# Substitutions in a minibinder against a ZPR1-type zinc finger protein

The target is Zinc finger ZPR1-type domain-containing protein.

Target sequence: MELAICPVCKKQSLLLSMRTEEIPYFGKIIILTTRCENCKFKHADVFTVEIKEPLSYKIRVECEEDLNTKVIRSSSGTIIIPELGIKIEPGTHAQGFITNIEGILERIEKVLKFQLKTQKVKKLRKVKELLAKVEKMRNGKLGFTLILKDPFGNSGIISKKAKKRRLSKRELKNLKTGLIILEMTKK

Starting binder sequence: MFTEKEKEIAKFAYERMMEKFENSPEFKKELKSKKIRLFKEEDGYSIFALIDDGNTDIIKIKL

Predicted structure:
């Protein structure tokens, strides 16, 4: 049980935990968590074992039951809800997480409420309209589309209803994997 | 009990994590907080950083 080097404090104090899990319709995943015993840094991510291609998943959410659909978003996964004009991109220090679709809507709702409360926004009417839509969506009263794109294939929507396709070259060029990594490919 | 492939993936993941966090002192302070911050407005999007206990996501909202 050797400790690794912590990326923050640089001491040999980082505990690595790895487990695997078989996920219906998706395959085997690795969940890697790290925690520093010295400075309290922690990080979690998810990796697929067998999938090696860039993928897009798409699901139509039409009822309350669909909101319980499990979503695996790795640190390279981008979530898109076209009906809201909203995109959730991984930031520089993004972590992987496993949640359901309702939990994704909860994250969006928090941002919209923040925009109403603490920021001076030119288009408050549109923000209120989006928030009302999200509240209806969270209650199963307004249908929407959830899209999850991962250039490394580590993300997925765990449902028979989800449609899977390979990402195009154009999509791969335009996907962000963090603020620092925008220029990974040159043509 | 882990296969060689699984061990290789974990090693690669650790190395990539180390690279991503190298020279990021400003994020050390933010990793311990929960907050939402307007990052900028660009091309009709409001761009927010959502920081939640070490996770940082960028949320773009087209208004």
């Amino acid at each position: 049980m050797e400790l690794a080097i912590c990326p923050v404090c640089k001491k040999q104090s980082l505990l690595l935990s790895m487990r695997t899990e078989e996920i219906p319709y998706f395959g085997k995943i690795i969940i890697l968590t790290t925690r520093c015993e010295n400075c309290k840094f922690k990080h979690a991510d998810v990796f697929t074992v067998e999938i090696k291609e860039p993928l897009s998943y798409k699901i139509r959410v039409e009822c309350e039951e669909d909101l319980n659909t499990k979503v695996i978003r790795s640190s390279s996964g981008t979530i898109i809800i076209p009906e809201l004009g909203i995109k959730i991109e991984p930031g520089t220090h993004a972590q992987g997480f496993i949640t359901n679709i309702e939990g994704i809507l909860e994250r969006i709702e928090k941002v919209l409420k923040f925009q109403l409360k603490t920021q001076k926004v030119k288009k408050l009417r549109k923000v209120k309209e989006l928030l009302a839509k999200v509240e209806k969506m969270r209650n199963g009263k307004l249908g929407f589309t959830l899209i999850l794109k991962d250039p490394f294939g580590n993300s997925g929507i765990i449902s028979k209803k989800a449609k899977k396709r390979r990402l195009s070259k154009r999509e791969l060029k335009n996907l962000k994997t963090g603020l620092i990594i925008l220029e990974m490919t040159k043509k | 009990m882990f296969t060689e492939k699984e061990k290789e993936i974990a090693k690669f993941a650790y190395e990539r994590m180390m690279e991503k966090f190298e020279n990021s002192p400003e994020f050390k302070k933010e990793l311990k907080s929960k907050k939402i911050r307007l990052f900028k407005e660009e091309d009709g999007y409001s761009i927010f950083a959502l920081i939640d206990d070490g996770n940082t996501d960028i949320i773009k909202i087209k208004l």

All structures and effects on binding described here are computed predictions, not measurements.

## The binder's sheet and neighbouring helices

Round 1 makes Ile59Phe in binder strand 3, where isoleucine rests against target Ile88 and Val111. The design ranks about level with the starting baseline and is not kept. The ring also reaches target Arg107 and Ile108, so the site appears to have room for it without a clear benefit.

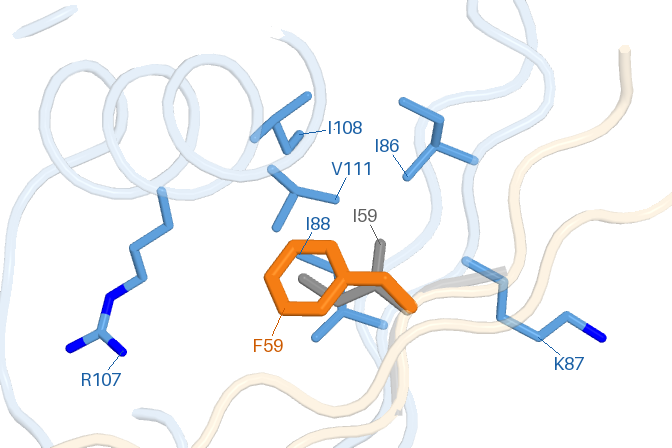
Ile59Phe, with the old side chain in gray, the new one in orange and target residues, including Ile88, Arg107, Ile108 and Val111, in blue. Each close-up shows one of several predicted models, with close polar atoms joined by dashes; the description keeps to bonds found in a majority of the models.

Round 2 tests Phe27Ile in helix 2, at a residue touching target His93. Predicted binding is essentially unchanged, and the baseline stays. Isoleucine also meets His93, suggesting that this contact needs no aromatic ring.

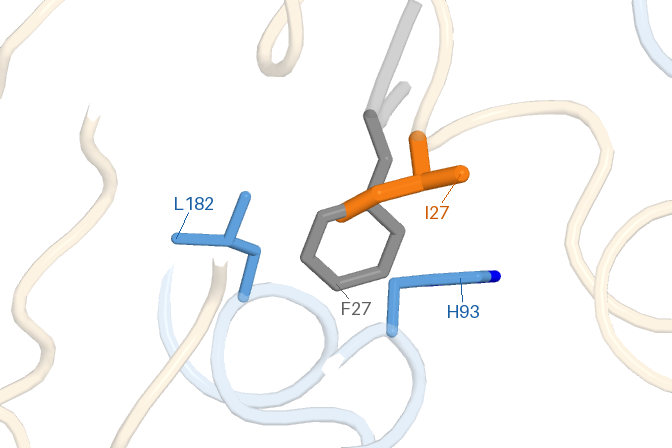
Phe27Ile with target His93 and Leu182.

Round 3 introduces Ala13Leu/Leu63Ala. Ala13 in helix 1 touches target Phe47, while the terminal Leu63 contacts target Val127 and hydrogen-bonds through its backbone to target Lys126. The pair ranks much like the baseline and is set aside. Leu13 adds target Leu32, whereas Ala63 only grazes the target, so opposing effects may cancel.

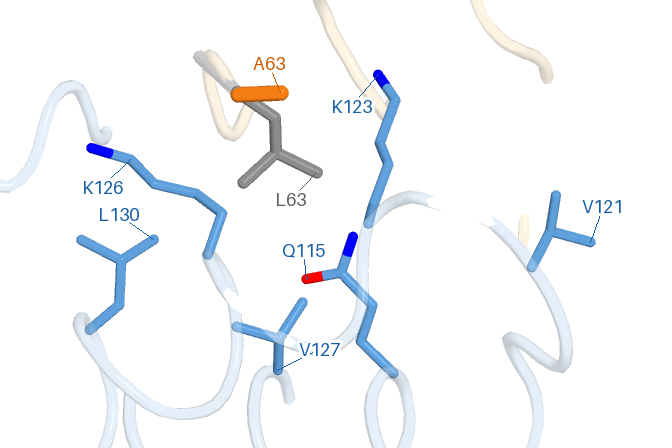
Leu63Ala with target Lys123, Lys126 and Val127.

Round 4 makes Phe21Tyr/Asp57Glu. Phe21 in helix 1 sits among target Pro7, Phe41, His43 and His93; Asp57 in strand 3 touches target Ile88 and forms salt bridges with target Arg73 and Arg107. The ranking hardly moves, and neither substitution is retained. Tyr21 adds hydrogen bonds to His43 and the His93 backbone, perhaps offset by Glu57 keeping only the Arg73 bridge.

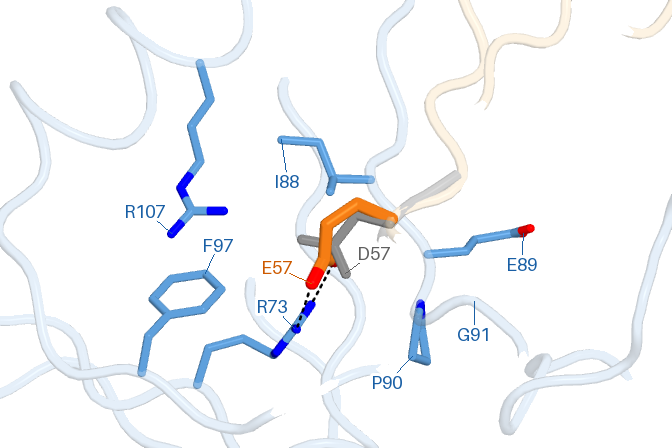
Asp57Glu with target Arg73, Ile88 and Arg107.

Round 5 applies Phe39Leu to a strand 1 residue without a persistent target contact. The result is a predicted gain and becomes the baseline. Leucine does not engage the target either, and binder Lys28 loses its hydrogen bond to the target Val8 backbone, so the contacts do not explain the gain.

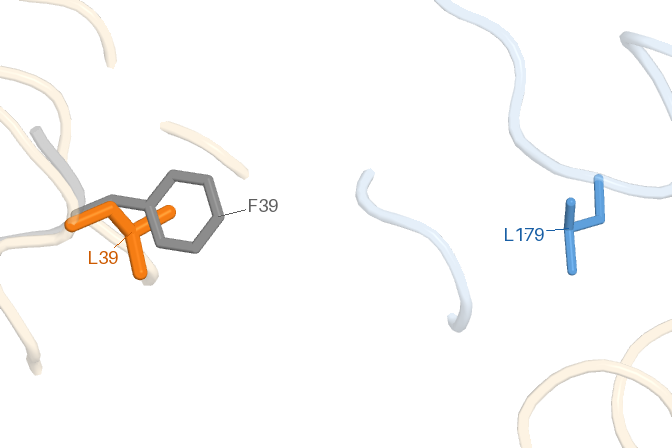
Phe39Leu with target Leu179.

## Helix 1 and its surroundings

In round 6, Met18Val shortens a helix 1 side chain lying against target Ile5 and Pro7. The prediction is about the same, leaving the baseline in place. Valine only brushes Pro7, which suggests that methionine's packing here is dispensable.

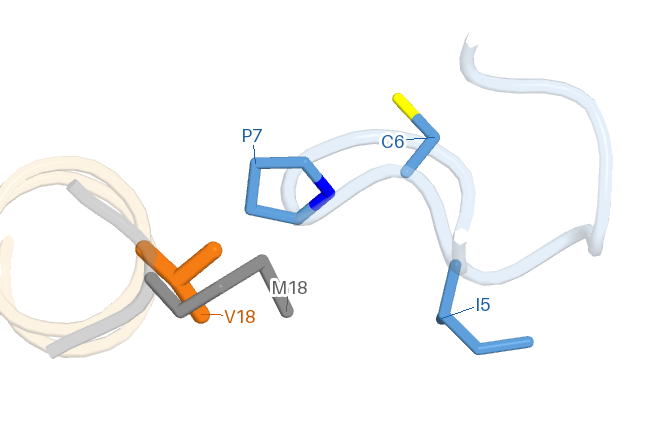
Met18Val with target Ile5, Cys6 and Pro7.

Round 7 tests Ile9Trp in helix 1, where isoleucine fits against target Ile30 and Phe47. It ranks worse and is dropped. Tryptophan meets target Lys52 instead, and binder Lys5 loses its packing and hydrogen bond with target Val49. The indole is probably too bulky for the original hydrophobic site.

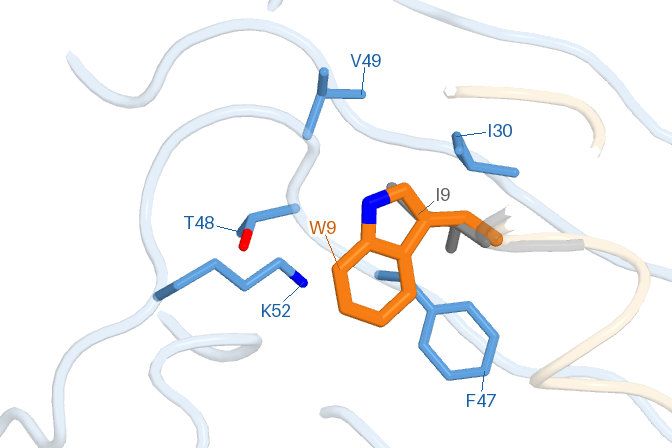
Ile9Trp with target Ile30, Phe47, Val49 and Lys52.

Round 8 combines Ala13Val/Lys28Pro/Asp52Asn/Asp53Glu. Ala13 contacts target Phe47, binder Lys28 in helix 2 contacts target Val8, and Asp52 in strand 2 skims target Arg107. Loop residue Asp53 has a salt bridge to target Lys42 and a backbone hydrogen bond to target Gln95. The set gives a predicted loss and is discarded. Val13 adds target Leu32, but Glu53 loses those polar interactions, and Pro28 and Asn52 make only glancing contact. Proline may also disturb the helix, though no single cause is isolated.

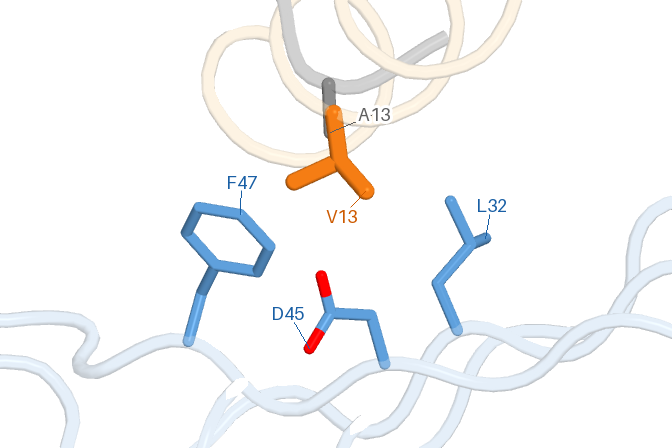
Ala13Val with target Leu32, Asp45 and Phe47.

Round 9 makes Ala10Val/Ile58Lys. Ala10 in helix 1 touches target Met18, and Ile58 in strand 3 pairs its backbone with target Glu89. The design ranks below the baseline, which stands. The pairing survives, and Val10 additionally reaches target Ile30 and Leu32, so lost contacts offer no explanation. Crowding by valine or lysine's lower strand propensity might contribute.

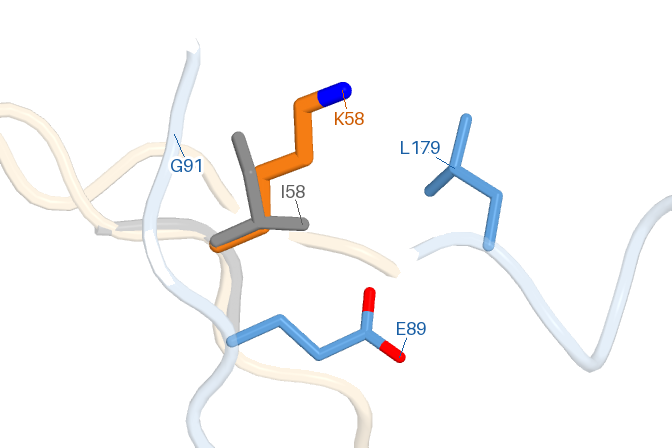
Ile58Lys with target Glu89, Gly91 and Leu179.

In round 10, Ala13Ser adds a hydroxyl to the side chain facing target Phe47. A predicted loss follows, and alanine stays. Serine still touches the ring, but a polar group probably suits this surface poorly, consistent with the tolerance of leucine in round 3.

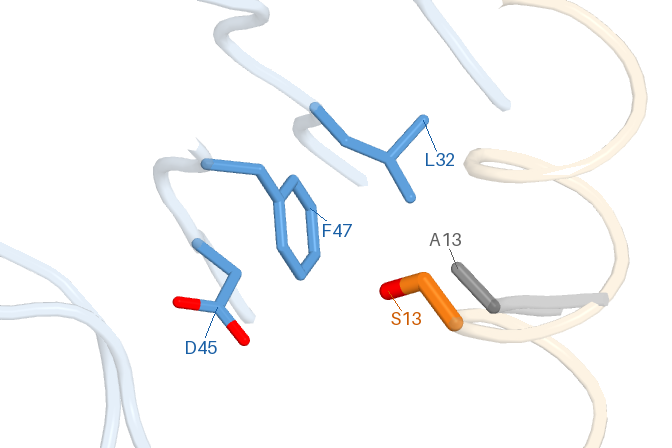
Ala13Ser with target Leu32, Asp45 and Phe47.

Round 11 introduces Phe2Thr/Glu6Val/Lys20Asp/Leu50Asn. Near the N terminus, Phe2 covers target Met18, Arg19 and Thr20. In helix 1, Glu6 forms a salt bridge with target Lys28 and touches target Ile30, and Lys20 meets target Thr92. Leu50 in strand 2 leans on target Arg107. The combination ranks worse and is not carried forward. Val6 now meets target Met18 and Asp20 meets target His93, while Thr2 and Asn50 have no stable partner. Lost hydrophobic packing and the missing salt bridge are plausible causes that cannot be separated.

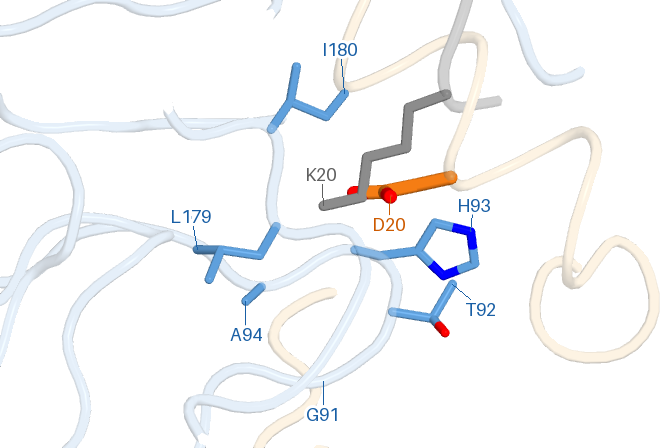
Lys20Asp with target Thr92, His93 and Ala94.

## Around target Phe41, His43 and His93

Round 12 combines Phe21Tyr/Phe27Ile/Lys29Glu/Lys32His. Phe21 lies among target Pro7, Phe41, His43 and His93, and Phe27 also touches His93. Lys29 in helix 2 and Lys32 in the following loop make no lasting contact. This design ranks better, and all four substitutions enter the baseline. Tyr21 preserves the ring's packing and hydrogen-bonds to His43, Ile27 adds target Val8, His32 grazes target Cys39 and Lys40, and Glu29 remains unengaged. Binder Lys20 also gains a hydrogen bond to the target Ala94 backbone. The new bonds may help, but no substitution can take sole credit, particularly as rounds 2 and 4 were neutral.

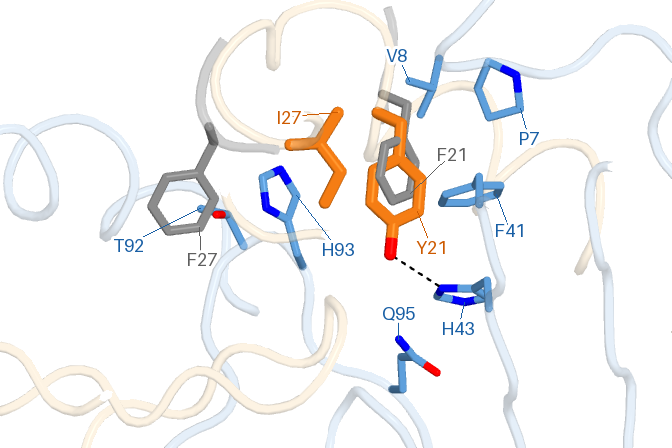
Phe21Tyr/Phe27Ile with target Pro7, Val8, Phe41, His43 and His93.

Round 13 places Gly54Pro in the loop before strand 3, where glycine lightly touches target His93 and Gln95. The predicted loss is large, and glycine is retained. Proline has no consistent target contact, and hydrogen bonds disappear between binder Lys20, Glu30 and Ser46 and target Ala94, His93 and Gln95, respectively. The turn may need a backbone geometry that proline cannot adopt, with effects spreading across the interface.

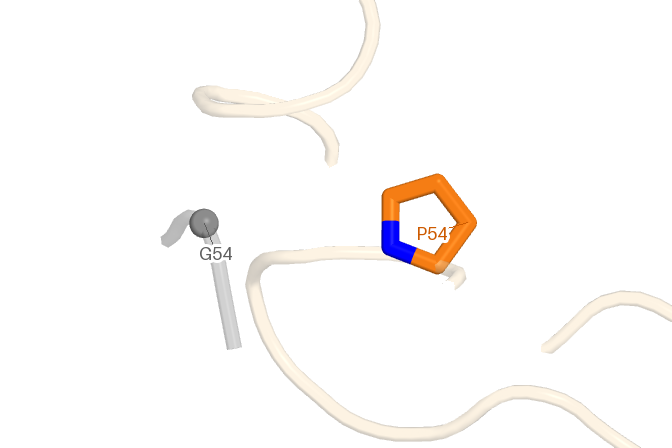
Gly54Pro, with the old binder superimposed on the new pose and no target residue near enough to draw.

Round 14 tests Met17Lys in helix 1, where methionine nestles against target Thr34, Phe41 and His43. The variant ranks worse and is rejected. Lysine gains a salt bridge to target Asp45 and a hydrogen bond to target Ser75, but leaves Thr34 and Phe41. These polar interactions probably fail to repay the lost packing and the cost of desolvating a charge.

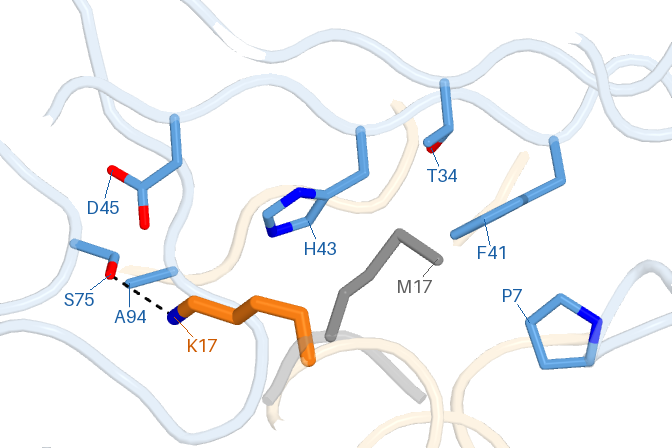
Met17Lys with target Thr34, Phe41, His43, Asp45 and Ser75.

## Strands 2 and 3 and the target Phe41 patch

Round 15 makes Ala49Leu/Ile59Phe. Ala49 in strand 2 has no regular target partner, and Ile59 contacts target Ile88 and Val111. The pair yields a predicted gain and becomes the baseline. Phe59 again extends to target Arg107 and Ile108, binder Thr56 gains packing and a hydrogen bond with target His93, and Leu49 stays off the interface. Since Ile59Phe alone was neutral in round 1, the gain may depend on Leu49, on the pairing or on substitutions adopted since.

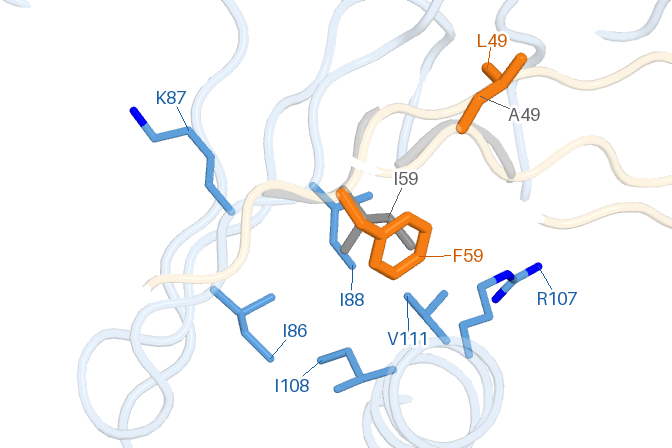
Ala49Leu/Ile59Phe with target Ile88, Arg107, Ile108 and Val111.

In round 16, Leu31Ile alters a loop residue resting on target Phe41. There is no clear predicted change, so leucine stays. Isoleucine keeps the contact, and binder His32 gains a hydrogen bond to the target Cys39 backbone. Either aliphatic shape appears adequate.

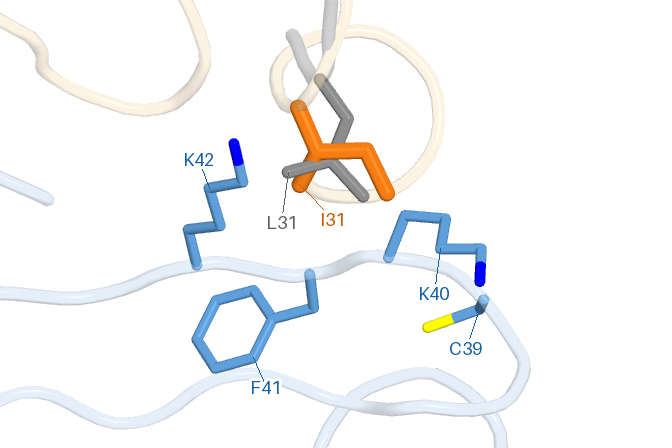
Leu31Ile with target Cys39, Lys40 and Phe41.

Round 17 tests Ile47Tyr at a binder strand 2 position lacking sustained target contact. It ranks alongside the baseline and is not adopted. Tyrosine finds no target partner either, which probably accounts for the indifference.

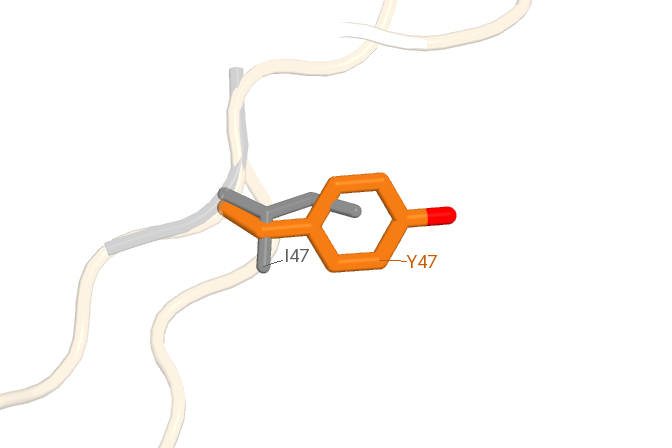
Ile47Tyr, with no target residue close enough to show.

Round 18 makes Tyr21Gln, replacing the residue that contacts target Pro7, Phe41, His43 and His93 and hydrogen-bonds to His43. The outcome is a predicted loss, and tyrosine remains. Glutamine hydrogen-bonds to His93 but loses His43, and binder Lys20 no longer packs against either histidine. Together with phenylalanine's similar packing to tyrosine, this suggests that the site favors an aromatic ring.

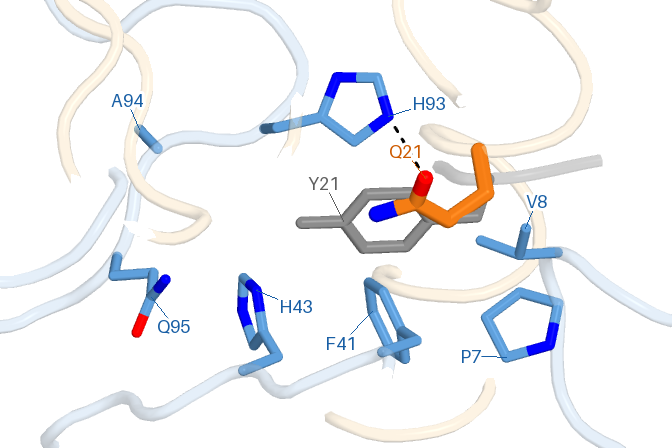
Tyr21Gln with target Pro7, Phe41, His43 and His93.

## The whole interface

The best design is the round 15 baseline, which carries Phe21Tyr/Phe27Ile/Lys29Glu/Lys32His/Phe39Leu/Ala49Leu/Ile59Phe. It ranks far better than the start, and its interface is predicted with confidence.

Final binder sequence: MFTEKEKEIAKFAYERMMEKYENSPEIKEELHSKKIRLLKEEDGYSIFLLIDDGNTDIFKIKL

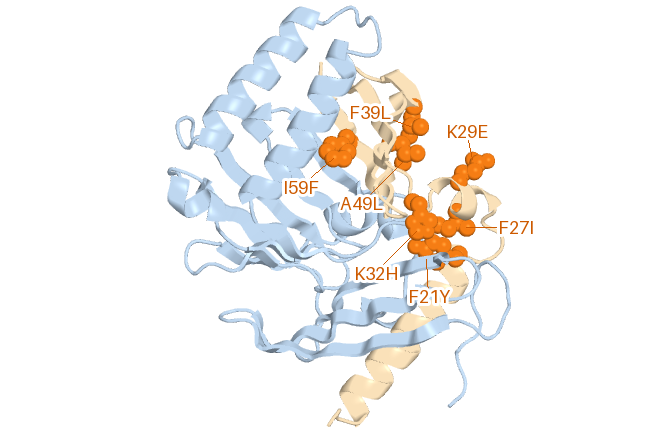
The final complex, with the target in pale blue, the binder in pale orange and side chains that differ from the start as orange spheres.

The predictions favor a binder whose helix 1 presents a largely nonpolar face. This means a moderately sized aliphatic residue at position 9 against target Ile30, Phe47 and Val49, a nonpolar residue at 13, and methionine at 17 against target Thr34, Phe41 and His43. Position 21 is best served by an aromatic ring, with tyrosine also able to hydrogen-bond to target His43.

They also favor keeping binder strand 3 paired with the target, through the backbones of positions 56, 58, 60 and 62 and those of target Gly91, Glu89, Lys87 and Gly85. Isoleucine or phenylalanine fits position 59, which joins binder Ile36 and Phe48 around target Val111, and glycine suits the turn at 54. The best design retains salt bridges from binder Glu6, Asp53 and Asp57 to target Lys28, Lys42 and Arg73, although none is tested alone.

Binder positions 18, 27, 31 and 47 tolerate the substitutions tried, and position 39 shows that a residue without steady target contact can still affect the ranking. The predictions argue against tryptophan at 9, serine at 13, lysine at 17, glutamine at 21 and, most strongly, proline at 54.